Substitutions in an antibody Fv against a DUF427 domain-containing protein

The target is a DUF427 domain-containing protein: MAIAKWNGVVLAESESVKEIEGNLYFPPESVNKEYLRESDTRSTCPWKGLAHYFDIVVNGEDNNDAAWSYPEPKEAAKEITGHFAFWKGVEVIP

The starting Fv, with heavy (HC) and light (LC) chains each numbered sequentially: VH: EVKLVESGGGLVQPGGSLRLSCATSGFEKDSLLEAWVRQPPGKALEWLAFIIFGEKEDTTDYSASVKGRFTISRDNSQSILYLQMNTLRAEDSATYYCARRNLGWGIKDYWGQGTLVTVSA VL: QVLMTQTPLSLPVSLGDQASISCRSSQSFEHAPDGLFREWYLQKPGQSPKLLIYKASIRASGVPDRFSGSGSGTDFTLKISRVEAEDLGVYYCFQALGDDLTFGGGTKLEIK

In silico complex, binder last:
Amino acid sequence: MAIAKWNGVVLAESESVKEIEGNLYFPPESVNKEYLRESDTRSTCPWKGLAHYFDIVVNGEDNNDAAWSYPEPKEAAKEITGHFAFWKGVEVIP
Amino acid sequence: EVKLVESGGGLVQPGGSLRLSCATSGFEKDSLLEAWVRQPPGKALEWLAFIIFGEKEDTTDYSASVKGRFTISRDNSQSILYLQMNTLRAEDSATYYCARRNLGWGIKDYWGQGTLVTVSA
Amino acid sequence: QVLMTQTPLSLPVSLGDQASISCRSSQSFEHAPDGLFREWYLQKPGQSPKLLIYKASIRASGVPDRFSGSGSGTDFTLKISRVEAEDLGVYYCFQALGDDLTFGGGTKLEIK
């Protein structure tokens, strides 16, 4: 059971995470999207494609660009379509 | 045991073509990145291209220095990685390495021993 | 096109010394945890290269914990806490940023 937590709340919890290059990717259905706000920030992975970023907003506090997802990944990363990964102080427990 | 063996290097005239082969063993359906990297004698490594297996289509990318002249491809039935090199120039002279690595748990890479390509009139 | 400047070009050490090798990228990325890949490779004499560090700070499988990587902004660094004879060779930094995949010029780690 993997868990992502920040500022006193559970952002995601799943037994079905994918680990790729040292990041845990949580299935879209396991993520509490009420705490996420879409950002205009983008980055490009050569083999996963275009990442979309999200701010985490909890109790009026923002953690900007602390989550990312590949909504339309390249074929090689299709297994993590719509999955979320976390950084910037989010506690990720495998 | 994972093993990579390059072949197809040699002496070629400017403007010519060569096809390098990399026999790979231990191919799996897991996401694997395979690449070609070259090293001119006494100089730094230079990344050229990568390919990642896809059931519908492979994902490929190329360095600007070779895009349009070189093509990376693979034959999954024979577990062979290729580099087709066209319009060769003197600056393409180098030892060419094939490499692969997993993209999942515990990243580890594997490299061949290299094959020498010399482009000379 | 991204330019990678690796320093020093040569690093003479005694066995057991700490060693530090740096790379500077002409382009800086702070907000791209999965769109910027920084790696370190070792090429021992007469051998093919081998990955040591990926994603700036994660050791590849089988790499001893005396190797550590760090960095942010334009700069990233490889440190070896106690150099052993098997660590000698040429170290290359590497950065992947979108379609720009670039090796540094190399640092030769050698016994003084």

All structures and binding effects described here are computed predictions, and none has been measured.

The first step, HC T59E, is computed to be unfavorable. HC Thr59 in CDR-H2 rests against target Trp47, whereas the glutamate variant cannot be placed reliably on the target. A charged group may be a poor neighbor for the indole ring, though there are no new contacts to confirm this. The starting design remains the parent sequence.

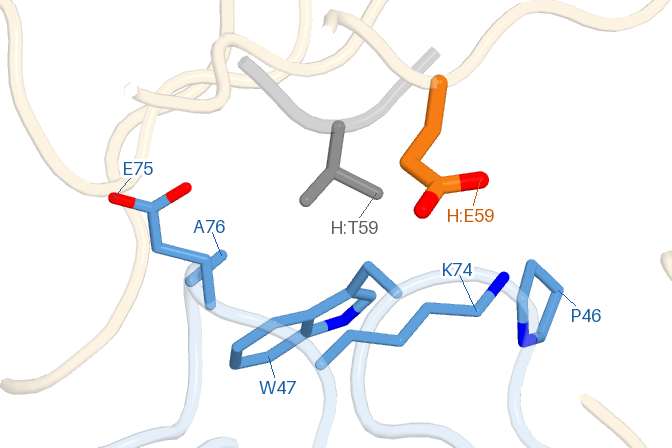
HC T59E is shown with the old side chain in gray, the new in orange, and target Pro46, Trp47, Lys74, Glu75 and Ala76 in blue. Here and below, any dashes link polar atoms that lie close in one sampled model; the text follows the consensus of the predictions, so the two can differ.

HC I52V, also in CDR-H2, outperforms the parent sequence in silico and is carried forward. Valine keeps isoleucine's contacts with target Trp47 and Ala76, and elsewhere LC His31 comes to lie against target Trp87. Both side chains are hydrophobic and beta-branched, so the smaller one may simply let the Fv settle more comfortably.

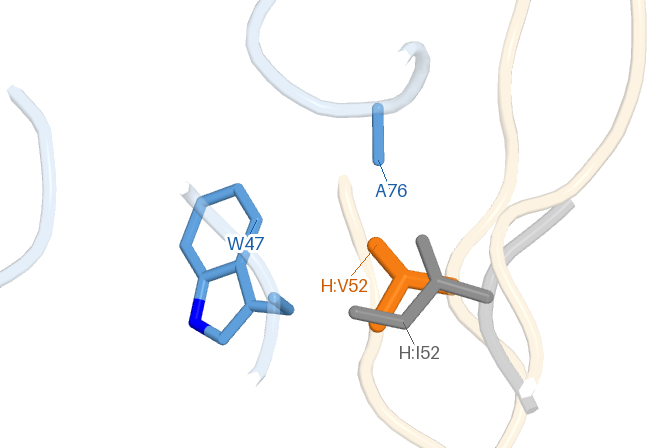
HC I52V is shown beside target Trp47 and Ala76.

The next step combines HC G54K, HC L103D and LC A96G, and is inferior by the score. HC Lys54 gains a salt bridge to target Glu79 and a hydrogen bond to the target Ala76 backbone, while LC position 96 stays marginal. In CDR-H3, HC Leu103 lies against target Glu21 and Trp47 and pairs backbone to backbone with Glu21. Aspartate still bonds to that backbone but gives up the packing, and LC Phe37 also loses target Cys45 and Pro46. Lost nonpolar contact plausibly outweighs the polar gains, although no substitution is tested alone. None is kept.

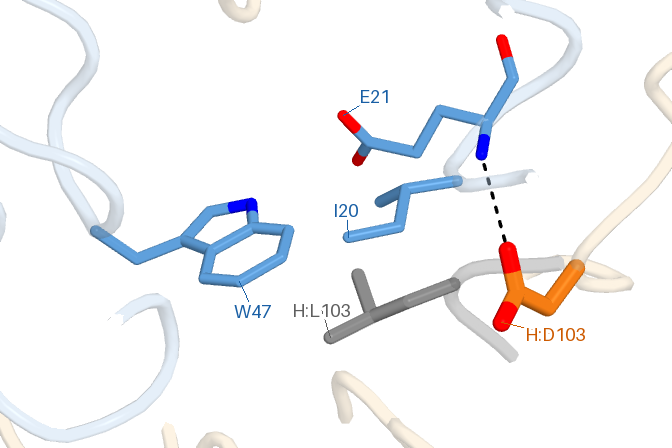
HC L103D appears with target Ile20, Glu21 and Trp47.

With HC F50V, the Fv is far less likely to bind, by the model. HC Phe50 in CDR-H2 covers target Pro46 and Trp47, and the valine variant yields no dependable binding arrangement. An aromatic ring is well suited to proline and indole surfaces, and valine is probably too short to reach them. Phenylalanine stays.

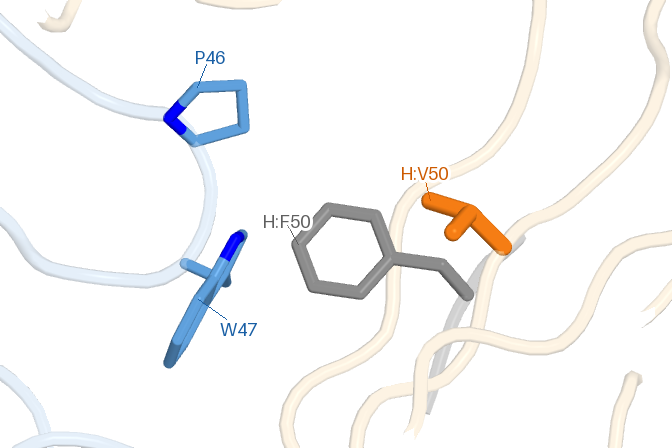
HC F50V is drawn next to target Pro46 and Trp47.

Together, HC F53Y, LC F29P and LC F37I perform about the same as the parent sequence in silico and are not adopted. Either ring at HC position 53 only grazes target Ala76, and LC position 29 has no lasting contact before or after. LC Ile37 in CDR-L1 loses phenylalanine's packing with target Cys45 and Pro46. LC Lys55 also loses its bond to the target Glu21 backbone, and LC Leu101 leaves target Pro46. The contacts do not explain why these losses carry no net cost.

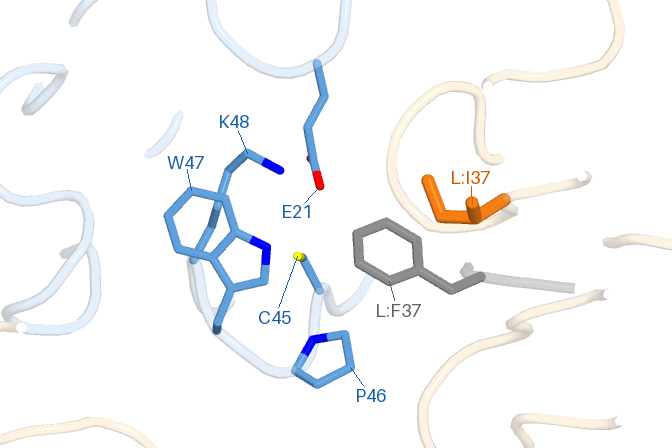
LC F37I is shown with target Glu21, Cys45, Pro46, Trp47 and Lys48.

LC H31D in CDR-L1 is computed to be favorable and enters the parent sequence. Histidine sits against target Trp87, which aspartate hardly reaches. Nearby, LC Asp34 gains packing with target Lys48 and LC Leu36 with target Pro46, while LC Phe37 leaves target Cys45 and Pro46. The benefit may therefore come from a resettling of the loop more than from any contact of the aspartate itself.

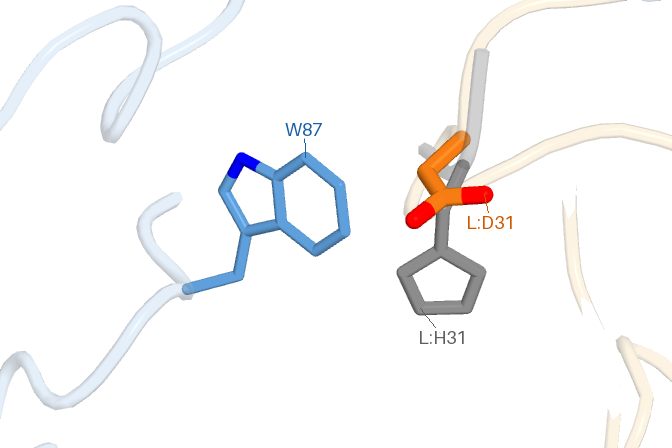
LC H31D appears beside target Trp87.

HC L103F underperforms in silico, so leucine is retained. Phenylalanine still meets target Glu21 and Trp47, but the hydrogen bond between its backbone and that of Glu21 is gone. The larger ring may push the main chains apart. Read alongside the aspartate variant, this suggests that the position needs a nonpolar side chain compact enough to allow backbone pairing.

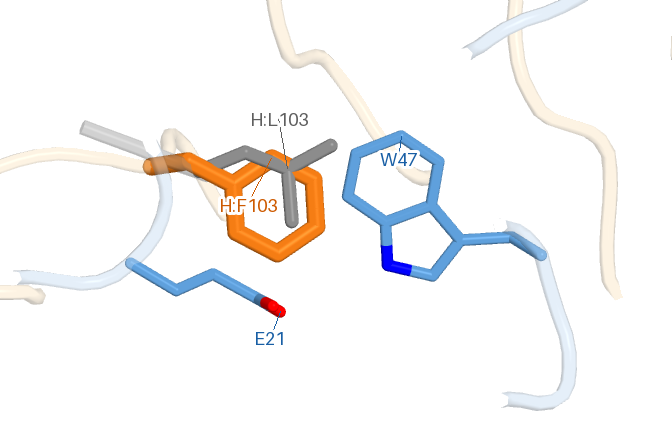
HC L103F is drawn with target Glu21 and Trp47.

A step joining HC K56Y, HC G106P and LC F37Y is superior by the score, and all three are carried forward. LC Phe37 has no stable contact in the parent sequence, but tyrosine hydrogen-bonds to target Glu21 and Trp47 and nestles against Glu21, Cys45 and Pro46. Its ring and hydroxyl suit this mixed polar and nonpolar patch. HC Tyr56 loses lysine's backbone bond to target Glu75, and neither it nor HC Pro106 steadily engages the target. Elsewhere, LC Tyr54 bonds to target Glu21 and LC Gly98 pairs backbones with target Thr44, while some packing at target Glu19 and Pro46 lapses. LC Tyr37 has the most visible new role, but its share of the gain is not isolated.

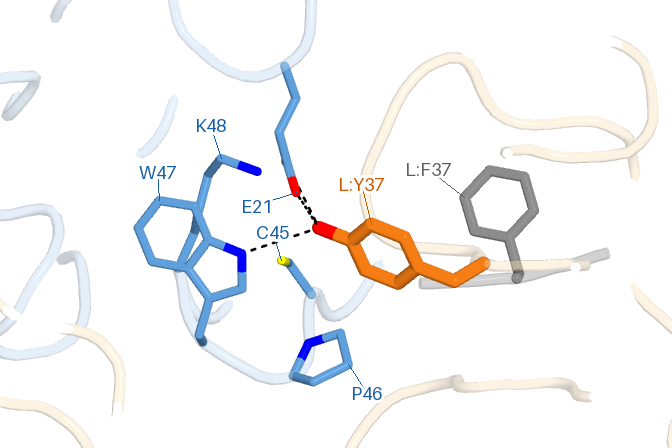
LC F37Y is shown among target Glu21, Cys45, Pro46, Trp47 and Lys48.

HC S31L in CDR-H1 makes the Fv more likely to bind, by the model, and is kept. Serine has no persistent contact, whereas leucine reaches target Trp47, and HC Ile107 also gains contact with target Glu21. The longer, nonpolar side chain probably extends the hydrophobic enclosure that the HC builds around the target tryptophan.

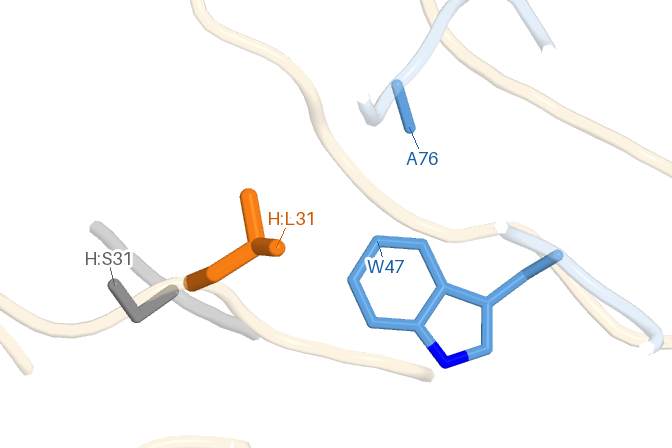
HC S31L appears with target Trp47 and Ala76.

LC D99S in CDR-L3 is computed to be roughly neutral, and the parent sequence stands. Aspartate only brushes target Lys74, and serine has no regular partner. The opposite charges might look like a useful pair, but such a loose approach seems to contribute little.

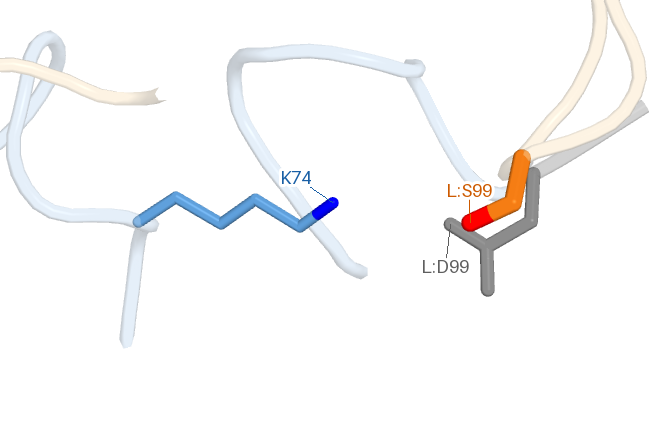
LC D99S is drawn near target Lys74.

LC K55L in CDR-L2 is about level with the parent sequence by the score and is not taken up. Lysine's glancing contact with target Asn23 disappears, as do the contacts of HC Ile107 and LC Tyr54 with target Glu21. These interactions appear to be dispensable in this setting.

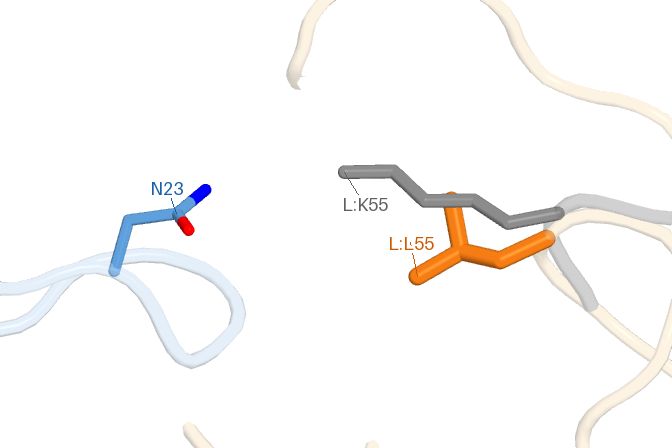
LC K55L is shown near target Asn23.

The combination of HC G104S, HC W105G and HC K108R in CDR-H3 outperforms the parent sequence in silico and replaces it. HC Trp105 lies over target Glu21 and Gly22, while glycine instead uses its backbone to hydrogen-bond to target Glu19. HC Ser104 only skims Glu19, and HC position 108 has no stable contact either way. Farther off, HC Tyr56 meets target Glu79, HC Glu57 pairs backbones with target Ala76, and LC Lys55 bonds to the backbone of target Glu21 as HC Ile107 and LC Tyr54 let go of that residue. Removing the bulky ring may let the Fv reseat, but the three substitutions cannot be credited separately.

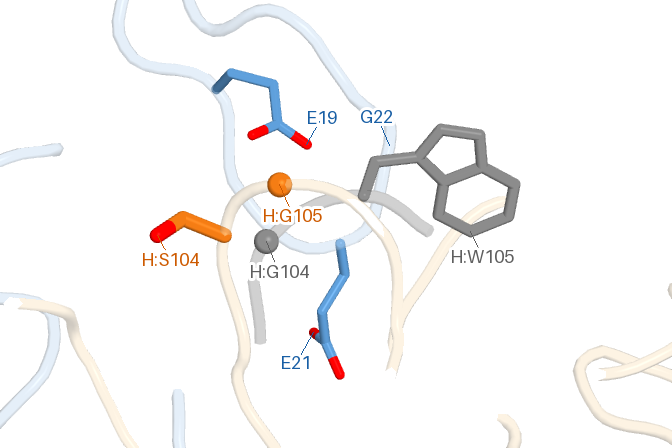
HC W105G and G104S appear with target Glu19, Glu21 and Gly22.

HC G105K leaves the Fv about as likely to bind, by the model, and glycine stays. Lysine loses the backbone bond to target Glu19 and forms nothing lasting in its place, despite the acidic residues nearby. That bond is therefore unlikely to be the main source of the preceding gain.

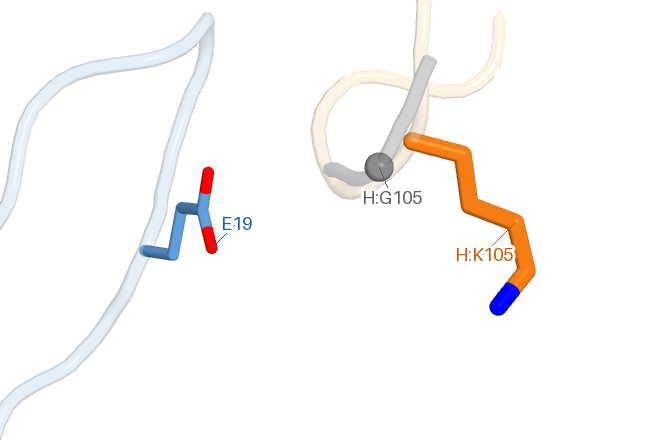
HC G105K is drawn beside target Glu19.

LC G35N, LC Y37S and LC G98E are together computed to be strongly unfavorable and are discarded. LC Asn35 gains packing with target Ser43 and Thr44. LC Glu98 trades glycine's backbone pairing with target Thr44 for packing there and a salt bridge to target Lys74. LC Ser37 loses tyrosine's hydrogen bonds to target Glu21 and Trp47, along with its packing against Glu21 and Pro46. New backbone pairing by HC Gly105 does not compensate. The result fits an important role for LC Tyr37, although replacing two glycines could also strain the loops.

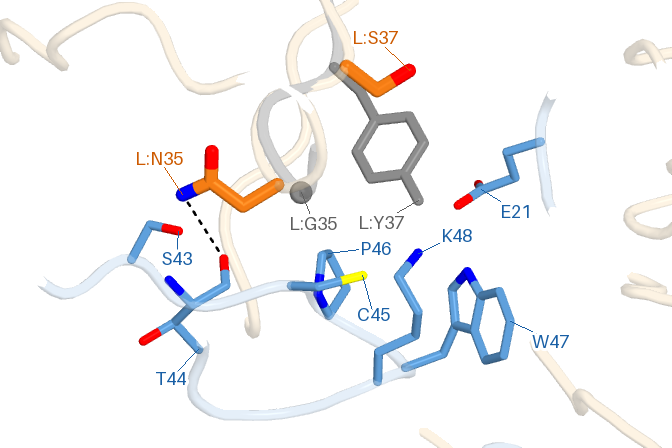
LC Y37S and G35N are shown with target Glu21 and the stretch from Ser43 to Lys48.

HC Y56V in CDR-H2 underperforms by a wide margin in silico. Tyrosine lies along target Lys78 and Glu79, whereas valine sits against target Glu75 and bonds to it through its own backbone. In the shifted arrangement, HC Glu57 loses its backbone pairing with target Ala76, and HC Thr59 loses contacts with target Lys74 and Glu75. A new salt bridge from HC Glu55 to target Lys78 and added backbone pairing by HC Gly105 do not offset this. Tyrosine, which is retained, made no steady contact when first introduced, but its long ring now seems to help hold the loop in register.

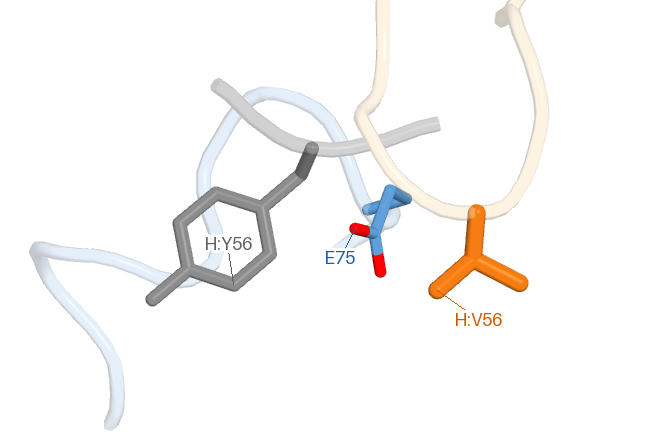
HC Y56V appears beside target Glu75, with the previous binder overlaid on the new pose.

HC L33P in CDR-H1 is far inferior by the score and is not kept. Leucine makes only faint contact with target Trp47, and proline makes no stable contact. The larger changes lie elsewhere: HC Leu31 loses target Trp47, HC Tyr56 moves from target Glu79 to Glu75, HC Glu57 loses its pairing with target Ala76, and HC Glu55 approaches the like-charged target Glu75. Proline restricts the backbone and lacks an amide hydrogen, so it probably distorts the support for both CDR-H1 and CDR-H2.

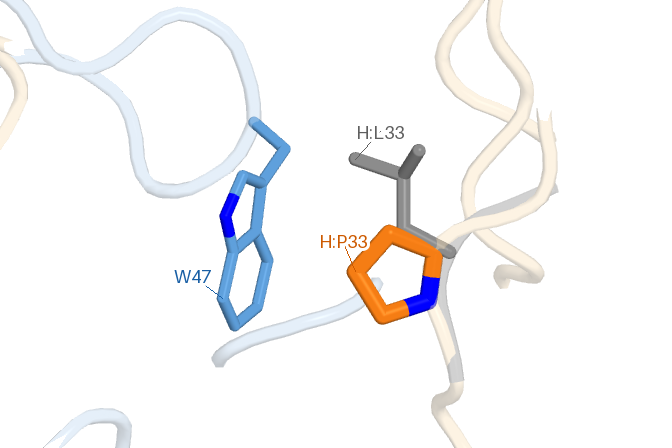
HC L33P is drawn near target Trp47.

The best design overall carries HC S31L, I52V, K56Y, G104S, W105G, G106P and K108R with LC H31D and F37Y. By the model it is far more likely to bind than the starting Fv, and its interface is predicted with confidence.

Its sequence is: VH: EVKLVESGGGLVQPGGSLRLSCATSGFEKDLLLEAWVRQPPGKALEWLAFIVFGEYEDTTDYSASVKGRFTISRDNSQSILYLQMNTLRAEDSATYYCARRNLSGPIRDYWGQGTLVTVSA VL: QVLMTQTPLSLPVSLGDQASISCRSSQSFEDAPDGLYREWYLQKPGQSPKLLIYKASIRASGVPDRFSGSGSGTDFTLKISRVEAEDLGVYYCFQALGDDLTFGGGTKLEIK

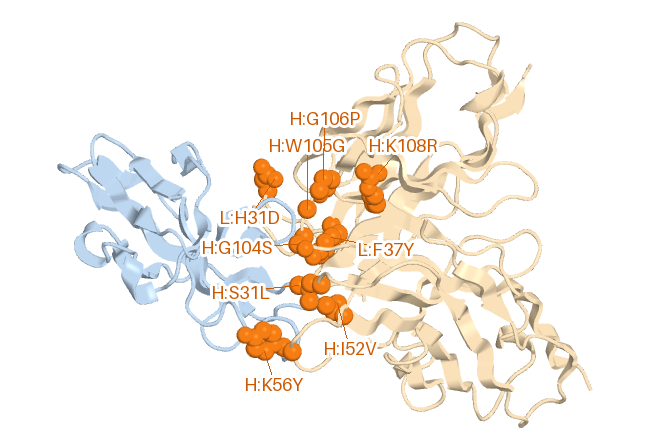
The final complex is shown with the target in pale blue, the binder in pale orange, and side chains that differ from the start as orange spheres.

The predictions favor a binder that surrounds target Pro46 and Trp47 with uncharged, mostly nonpolar side chains of well-matched size. That means an aromatic ring at HC position 50, a compact valine at HC 52, threonine at HC 59, and leucines at HC 31 and 103, the latter also pairing backbones with target Glu21. Tyrosine at LC 37 links target Glu21 and Trp47, although its support comes only from combined substitutions.

Around this center, the model prefers tyrosine at HC 56 against target Lys78 and Glu79, with the HC Glu57 backbone paired to target Ala76. In CDR-L1 it prefers aspartate to histidine at LC 31. LC Pro33 sits against target Tyr53, Trp68 and Trp87, and LC Asp34 bonds to target Tyr25, Tyr70 and Lys48, but neither is tested by substitution. LC 55 and LC 99 tolerate the changes tried, and HC 105 accepts glycine or lysine.

The predictions argue against an acidic residue beside target Trp47 at HC 59 and probably at HC 103, a bulky ring at HC 103, shrinking the aromatics at HC 50 or 56 to valine, and proline at HC 33. New salt bridges at the edge of the site do not rescue the variants that give up central packing or backbone pairing, so those features are the ones to preserve for predicted binding.